Interviewer: The starting design is a nanobody against the flagellar export chaperone FliS from Vagococcus.

Target: MTYNNKGNSAYVNNQILTASPKKLIEILYEAGIKHSKLAIFHLDQGNLQEINTQLIKVQDIVLELKYAVAPTPDSDVPDQLISLYDFMYNQLLLANTEKNKERVELVKKMLEELLETWLVL

Starting nanobody: EVQLLESGGGEVQPGGSLRLSCAASGFTVSNYIMSWYRQAPGKQREWVSTIFLDGSTKYAESVKGRFTISRDNAKNTLYLQMSSLRAEDTAVYYCARIRYGSISTDSPDDIDVWGQGTLVTVKP

Here is the predicted structure of the unmutated complex.
Amino acid sequence: MTYNNKGNSAYVNNQILTASPKKLIEILYEAGIKHSKLAIFHLDQGNLQEINTQLIKVQDIVLELKYAVAPTPDSDVPDQLISLYDFMYNQLLLANTEKNKERVELVKKMLEELLETWLVL
Amino acid sequence: EVQLLESGGGEVQPGGSLRLSCAASGFTVSNYIMSWYRQAPGKQREWVSTIFLDGSTKYAESVKGRFTISRDNAKNTLYLQMSSLRAEDTAVYYCARIRYGSISTDSPDDIDVWGQGTLVTVKP
Repeated sequence: MTYNNKGNSAYVNNQILTASPKKLIEILYEAGIKHSKLAIFHLDQGNLQEINTQLIKVQDIVLELKYAVAPTPDSDVPDQLISLYDFMYNQLLLANTEKNKERVELVKKMLEELLETWLVL
Repeated sequence: EVQLLESGGGEVQPGGSLRLSCAASGFTVSNYIMSWYRQAPGKQREWVSTIFLDGSTKYAESVKGRFTISRDNAKNTLYLQMSSLRAEDTAVYYCARIRYGSISTDSPDDIDVWGQGTLVTVKP
């Protein structure tokens, strides 16, 4: 996976200003998984305002991950990552509109597998 | 159970065409990046083509312009349309599902589900 040093968000800036670029992406994946879990919990409970809040947080994290992708002219990895993040964002949008827990579960699975790969790089 | 089942292989003359199908079960094809690989006798599996979540496609240089990867989301099926077939295209063709977070679509190390394969024989 390819990321640049410029990936920042308000969420990341509040947590670690001196973290390495690898650690910043790790934090984003972990936060995305956390907020996906909270969204799933509130979907089960019917807490509509909290569902919206948590899904918007996951959407913002996915956008930050997308915009952090560094172009690499001789690799298709950046294009693959961008495509995956666009798909996740759309799934989260639909999940919130439909109150569809299955779409959030899919995004959570994607983030978990991305984190697994990221940790061994 | 997650499964991929290829079909449509057979014998063909040089210059001929075949369409391979890969029926997926236990998951939705449009939720994954999907690929075709092939293995010629005595050789290692090699990447052929990939279709991405947004529908964009990539091809190995050896098949570019002759093969077309596509999918039918209603049928949950992946396709490989092969044309202008040559003897060197003789191989067992495999449908493959790429694990989320994979580094590349042209390495078998990134595949978490393989099909059983379908044999394509192009007569010499």

How does it sit?

Designer: Its three binding loops, the CDRs, lie against the target's helices. In CDR3, binder Tyr100 rests among target Leu84, Leu106, Lys109, Met110 and Glu113. Binder Asn31 in CDR1 and Leu53 in CDR2 meet target Phe87, while binder Ile33 and Phe52 lean on target Gln80. Numbering runs sequentially along each chain, not by an antibody scheme. All structures and binding effects here are computed rather than measured, and may be mistaken.

Interviewer: What does Gly101→Gln/Thr105→Ser do to the nanobody?

Designer: It is predicted to weaken binding. Originally, the Gly101 backbone hydrogen-bonds to target Thr117, and Thr105 hydrogen-bonds to target Asp76 while touching Gln80. Glutamine may restrict the loop, and serine lacks threonine's methyl group, but the variant cannot be placed reliably enough to check either idea.

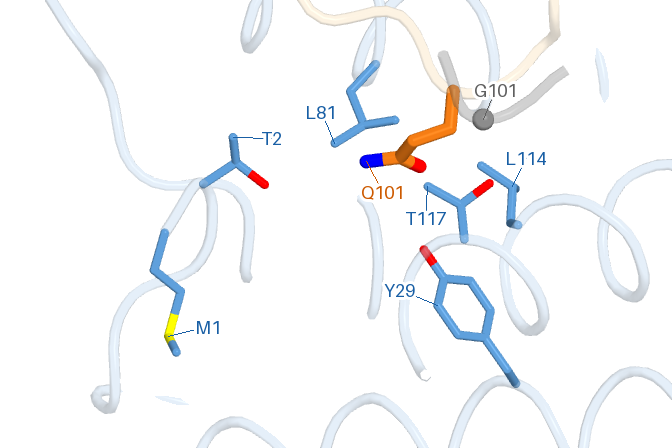
Gly101→Gln near target Leu81, Leu114 and Thr117, with the old residue gray, the new one orange and the target's residues blue. Each close-up shows one of several predicted models, with close polar atoms joined by dashes; the text counts only contacts that most of the models share.

Interviewer: And Lys58→Asn/Ile103→Met?

Designer: That ranks below the start. Lys58 forms a salt bridge with target Asp76, and Ile103 contacts target Leu121. The new arrangement is uncertain, though neutral asparagine cannot preserve the charge pair, which may contribute.

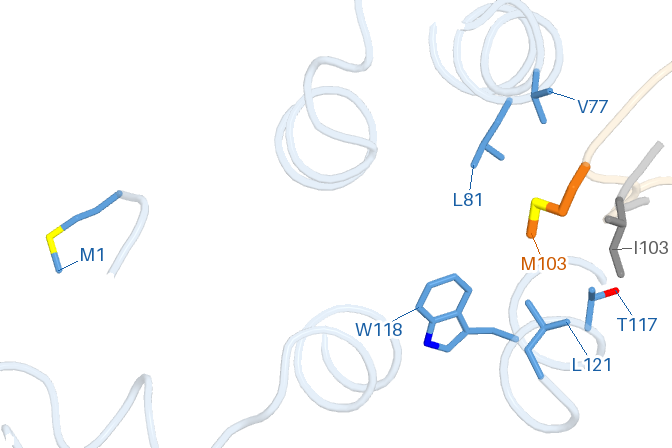
Ile103→Met with target Val77, Leu81, Trp118 and Leu121.

Interviewer: What about Leu53→Trp/Tyr100→Lys?

Designer: The calculation disfavors it. Leu53 lies against target Leu84 and Phe87, and Tyr100 covers a partly hydrophobic patch. With no dependable structure, I can only suggest that tryptophan crowds its site or that lysine sits poorly beside target Lys109.

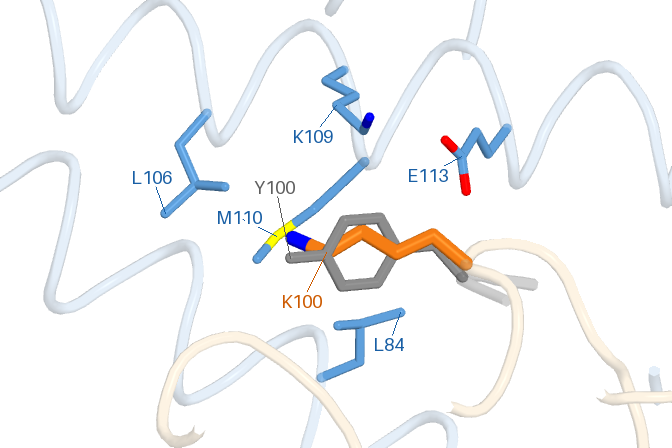
Tyr100→Lys, overlaid on the earlier pose, among target Leu84, Leu106, Lys109, Met110 and Glu113.

Interviewer: How does Asp54→Thr/Ser104→Lys fare?

Designer: Predicted binding is weaker, so the start remains the current lead. Asp54 only grazes target Ser83, as Ser104 does target Val77 and Gln80. Such light contacts do not explain the loss, and the variant's position is unresolved.

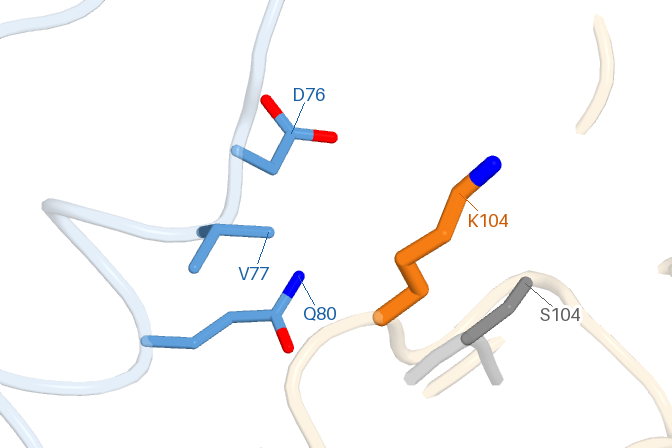
Ser104→Lys near target Asp76, Val77 and Gln80.

Interviewer: And Phe52→Tyr/Tyr100→Phe?

Designer: This variant ranks higher and becomes the current lead. Tyr52 still rests on target Gln80. Phe100 loses target Leu84 but keeps Leu106, Lys109, Met110 and Glu113, including the backbone hydrogen bond to Glu113. The nanobody shifts, bringing its Tyr32 against target Lys109 and letting its Arg99 hydrogen-bond to the Glu113 backbone. Shedding a hydroxyl may suit the greasy surroundings of position 100, but neither mutation can take the credit alone.

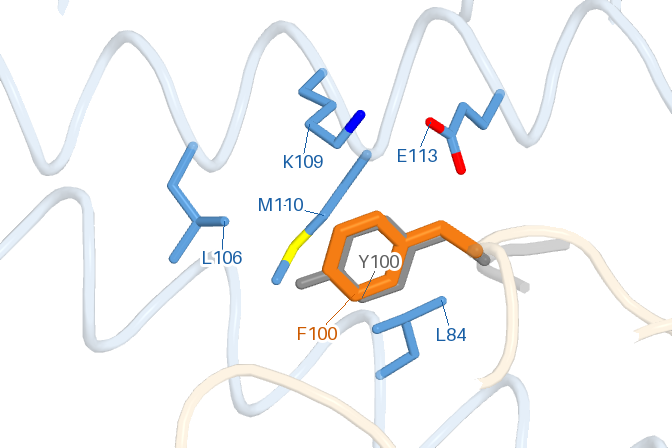
Tyr100→Phe among target Leu84, Leu106, Lys109, Met110 and Glu113.

Interviewer: With those two carried forward, what does Asn31→Asp/Ile98→Leu do?

Designer: It scores far below the current lead. Asn31 contacts target Phe87 and Leu106, while Ile98 has no consistent target partner. The variant has no trustworthy placement, so an effect of the new charge cannot be separated here from a change in CDR3 shape.

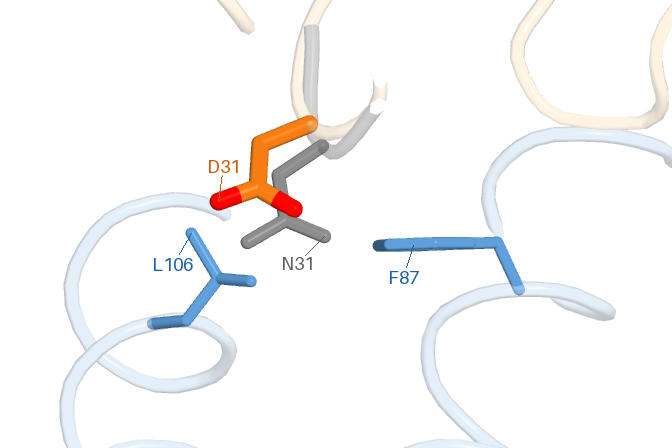
Asn31→Asp beside target Phe87 and Leu106.

Interviewer: What about Ser30→Gly/Tyr52→Leu?

Designer: Predicted binding is much weaker. Ser30 only brushes target Phe87, whereas Tyr52 offers target Gln80 a flat ring. Leucine may replace that surface poorly, and glycine may loosen CDR1, though the new contacts are unknown.

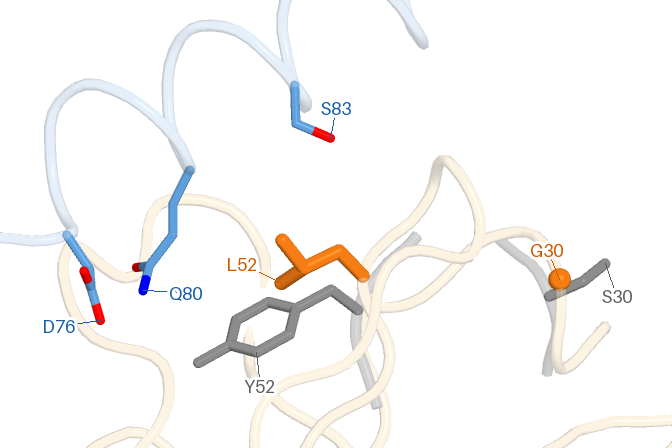
Tyr52→Leu/Ser30→Gly with target Asp76, Gln80 and Ser83.

Interviewer: And Tyr52→His/Arg99→Tyr?

Designer: It ranks lower. The smaller histidine hardly reaches target Gln80. Arg99 makes a salt bridge with target Glu116 and hydrogen bonds to Thr117 and the Glu113 backbone. Tyr99 keeps that backbone bond and lies against Glu113, but loses Thr117 and trades the salt bridge for a hydrogen bond. Binder Asn31 also loses target Phe87. Any of these losses could matter.

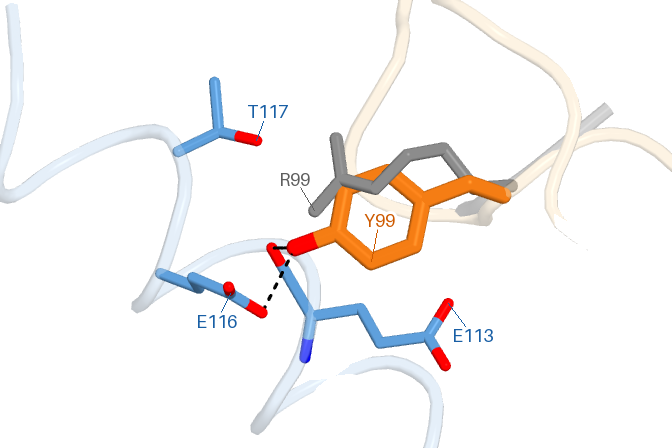
Arg99→Tyr with target Glu113, Glu116 and Thr117.

Interviewer: How does Asn31→Trp/Lys58→Pro compare?

Designer: It is strongly disfavored by the calculation, and no clear binding mode emerges. Tryptophan may be too large where Asn31 meets target Phe87 and Leu106. Proline constrains the backbone and removes the charge that pairs with target Asp76.

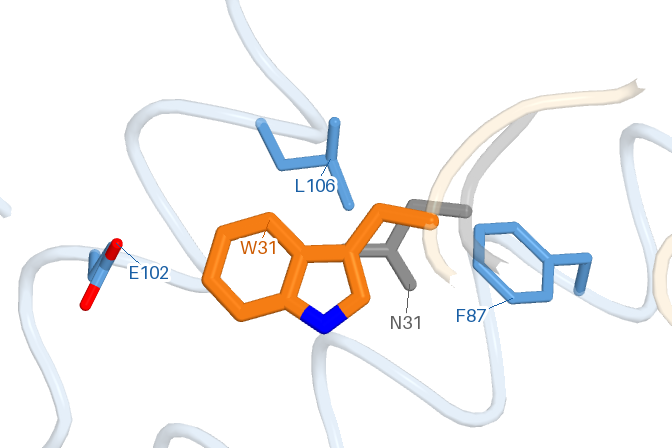
Asn31→Trp near target Phe87, Glu102 and Leu106.

Interviewer: What happens with Tyr32→Trp/Asp54→Asn?

Designer: It ranks far lower. Tyr32 lies along target Lys109, and Asp54 skims target Ser83. The larger ring may fit badly, or the lost charge may matter, but the modelled complex is too uncertain to say.

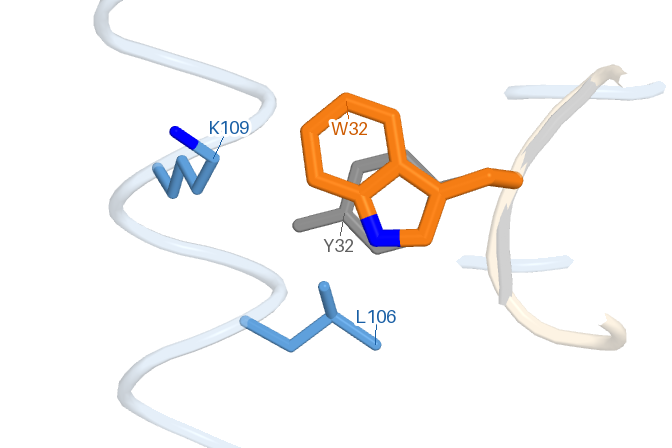
Tyr32→Trp, overlaid on the earlier pose, beside target Leu106 and Lys109.

Interviewer: And Tyr52→Phe/Asp54→Pro?

Designer: That is predicted to weaken binding greatly, with no reliable geometry. Phenylalanine at 52 already meets target Gln80 in the starting design, so I suspect proline distorts CDR2 near target Ser83. A role for the tyrosine hydroxyl remains possible.

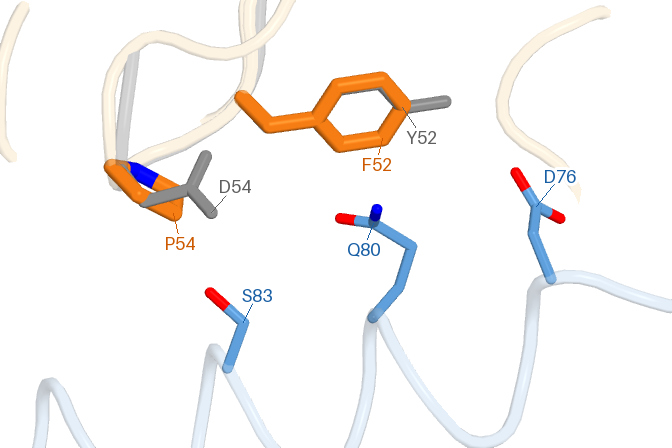
Tyr52→Phe/Asp54→Pro, overlaid on the earlier pose, with target Asp76, Gln80 and Ser83.

Interviewer: What about Asn31→Phe/Leu53→Phe?

Designer: It scores far below the current lead. Both original residues touch target Phe87, so two added rings might compete for the same space. That is an inference, since the variant's placement is unclear.

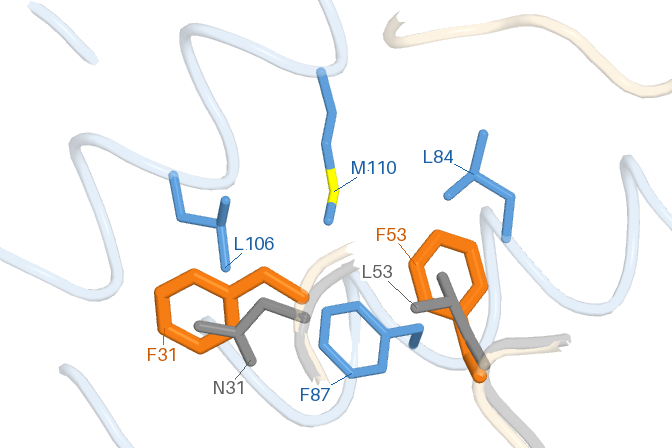
Asn31→Phe/Leu53→Phe, overlaid on the earlier pose, with target Leu84, Phe87, Leu106 and Met110.

Interviewer: How does Ser30→Arg/Asn31→Gln do?

Designer: Its predicted binding is far weaker. Two short side chains near target Phe87 become longer and more flexible, which this spot may not accommodate. Their new contacts cannot be assigned.

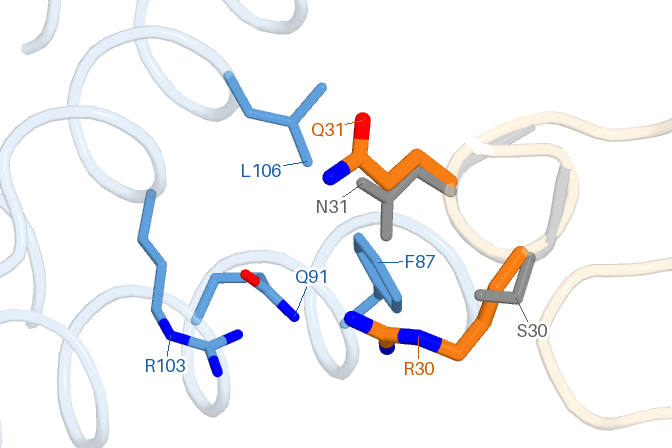
Asn31→Gln/Ser30→Arg, overlaid on the earlier pose, with target Phe87, Gln91, Arg103 and Leu106.

Interviewer: And Phe100→Met/Ile103→Trp?

Designer: The calculation heavily disfavors it and leaves its orientation in doubt. Methionine gives up the rigid ring lying against target Leu106 and Met110. Tryptophan adds bulk where Ile103 now meets target Val77. Both are hydrophobic, so shape may be the difficulty.

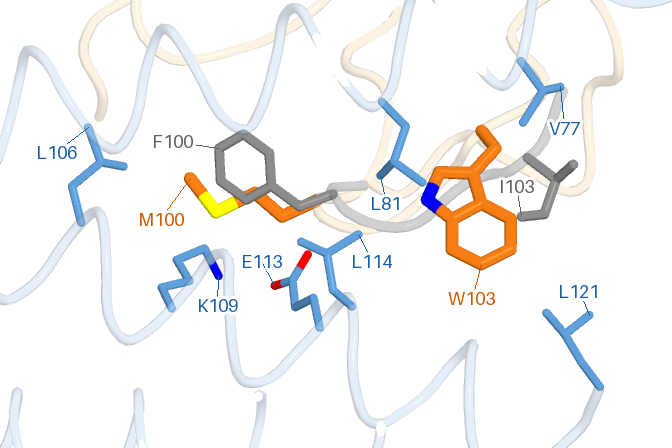
Ile103→Trp/Phe100→Met, overlaid on the earlier pose, with target Val77, Leu81, Leu106 and Glu113.

Interviewer: What does Gly101→Trp/Ser102→Asn do?

Designer: It ranks much lower. Gly101 bonds through its backbone to target Thr117, while Ser102 makes no lasting target contact. There is no dependable new structure, but this result and the earlier glutamine variant are both consistent with little room at 101.

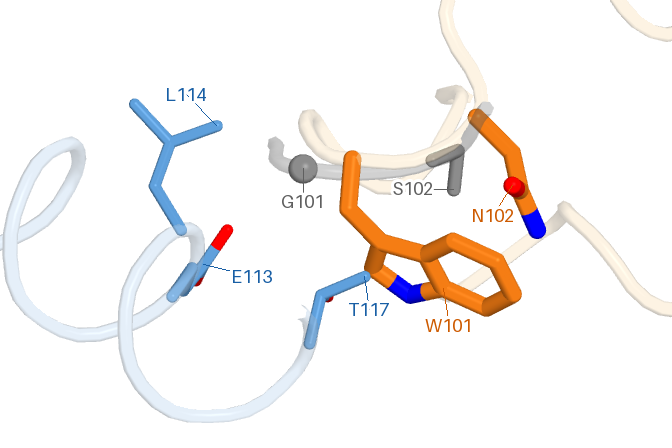
Gly101→Trp/Ser102→Asn near target Glu113, Leu114 and Thr117.

Interviewer: What about Asn31→Asp/Ser104→Leu?

Designer: It is predicted to strengthen binding greatly and becomes the current lead. Asp31 keeps asparagine's contacts with target Phe87 and Leu106. Ser104 has no stable partner in the previous lead, whereas Leu104 nestles among target Leu81, Leu114, Thr117 and Trp118.

The nanobody shifts again. Its Asp54 settles against target Ser83, and its Ser56 hydrogen-bonds to target Gln80. Binder Arg99 now leans on target Glu113 but loses its hydrogen bonds to that residue's backbone and to Thr117, and binder Phe100 leaves target Lys109.

Burying leucine in a hydrophobic patch is the likeliest explanation, although no variant isolates it. Asp31 also appears in the strongly disfavored pairing with Ile98→Leu, so one paired result is a poor guide to a single mutation.

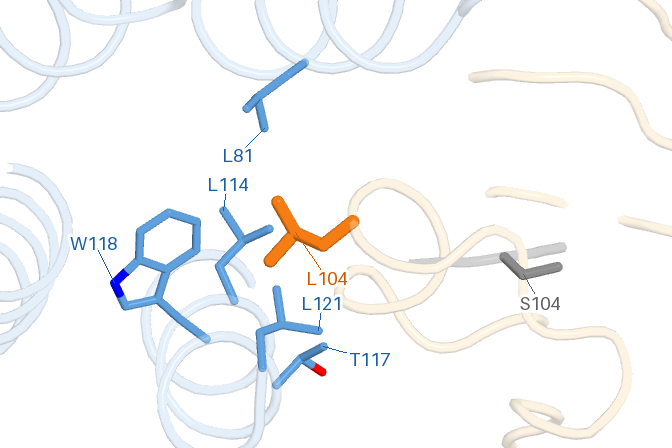
Ser104→Leu, with the old binder overlaid on the new pose, among target Leu81, Leu114, Thr117, Trp118 and Leu121.

Interviewer: From there, how does Asp54→Asn/Leu104→Pro fare?

Designer: It scores far below the current lead and cannot be positioned with confidence. Asp54 now hydrogen-bonds to target Ser83, an interaction asparagine may alter. Proline probably cannot reach across the patch that Leu104 covers, and it may bend CDR3.

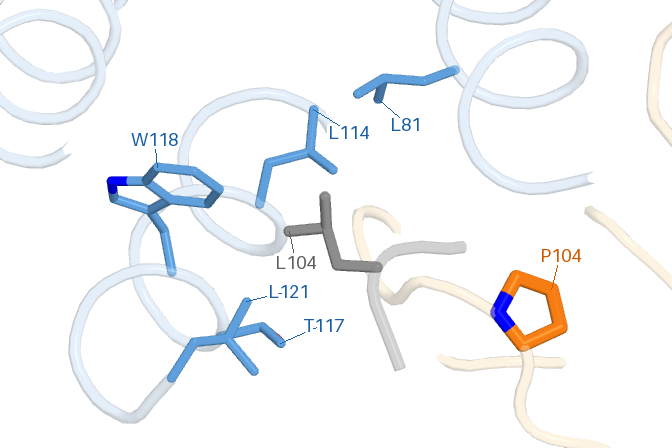
Leu104→Pro, overlaid on the earlier pose, among target Leu81, Leu114, Thr117, Trp118 and Leu121.

Interviewer: Which design ranks highest overall?

Designer: The one carrying Asn31→Asp/Phe52→Tyr/Tyr100→Phe/Ser104→Leu. Its predicted binding is far stronger than the start's, and its interface is modelled with confidence.

Final nanobody: EVQLLESGGGEVQPGGSLRLSCAASGFTVSDYIMSWYRQAPGKQREWVSTIYLDGSTKYAESVKGRFTISRDNAKNTLYLQMSSLRAEDTAVYYCARIRFGSILTDSPDDIDVWGQGTLVTVKP

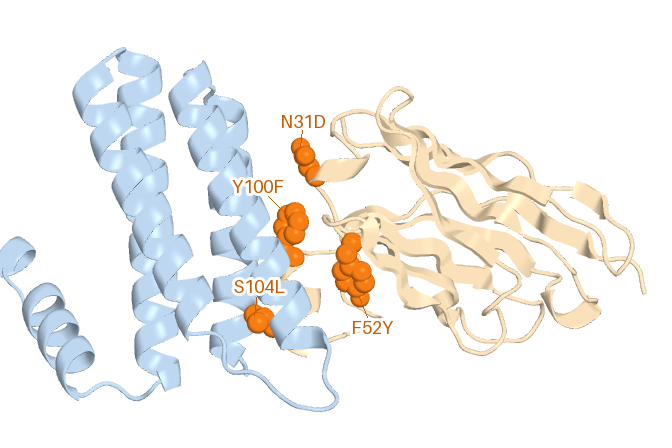
The whole final complex, with the target pale blue, the binder pale orange and side chains that differ from the start as orange spheres.

Interviewer: So what does this target want from a binder?

Designer: The predictions favor a hydrophobic CDR3 fitted to the helices. That means an aromatic ring at 100 against target Leu84, Leu106 and Met110, isoleucine at 103 against target Gln80, Leu81 and Leu84, and leucine at 104 reaching target Leu81, Leu114 and Trp118.

Around that core, they favor positive side chains at binder 58 and 99, paired with target Asp76 and Glu116 respectively. Binder Tyr52 and Ser56 hold target Gln80, binder Asp54 bonds to target Ser83, and binder Tyr32 covers target Leu106 and Lys109. Target Phe87 is met by a short polar residue at 31 and leucine at 53. Two like-charge pairs remain, with untested effects: binder Arg97 near target Lys109, and binder Asp112 near target Glu113.

The predictions disfavor variants that enlarge 31, 53 or 101, remove the ring at 52 or 100, give up either salt bridge, or put proline at 54, 58 or 104. Every variant changes two residues, so each of these preferences is an inference.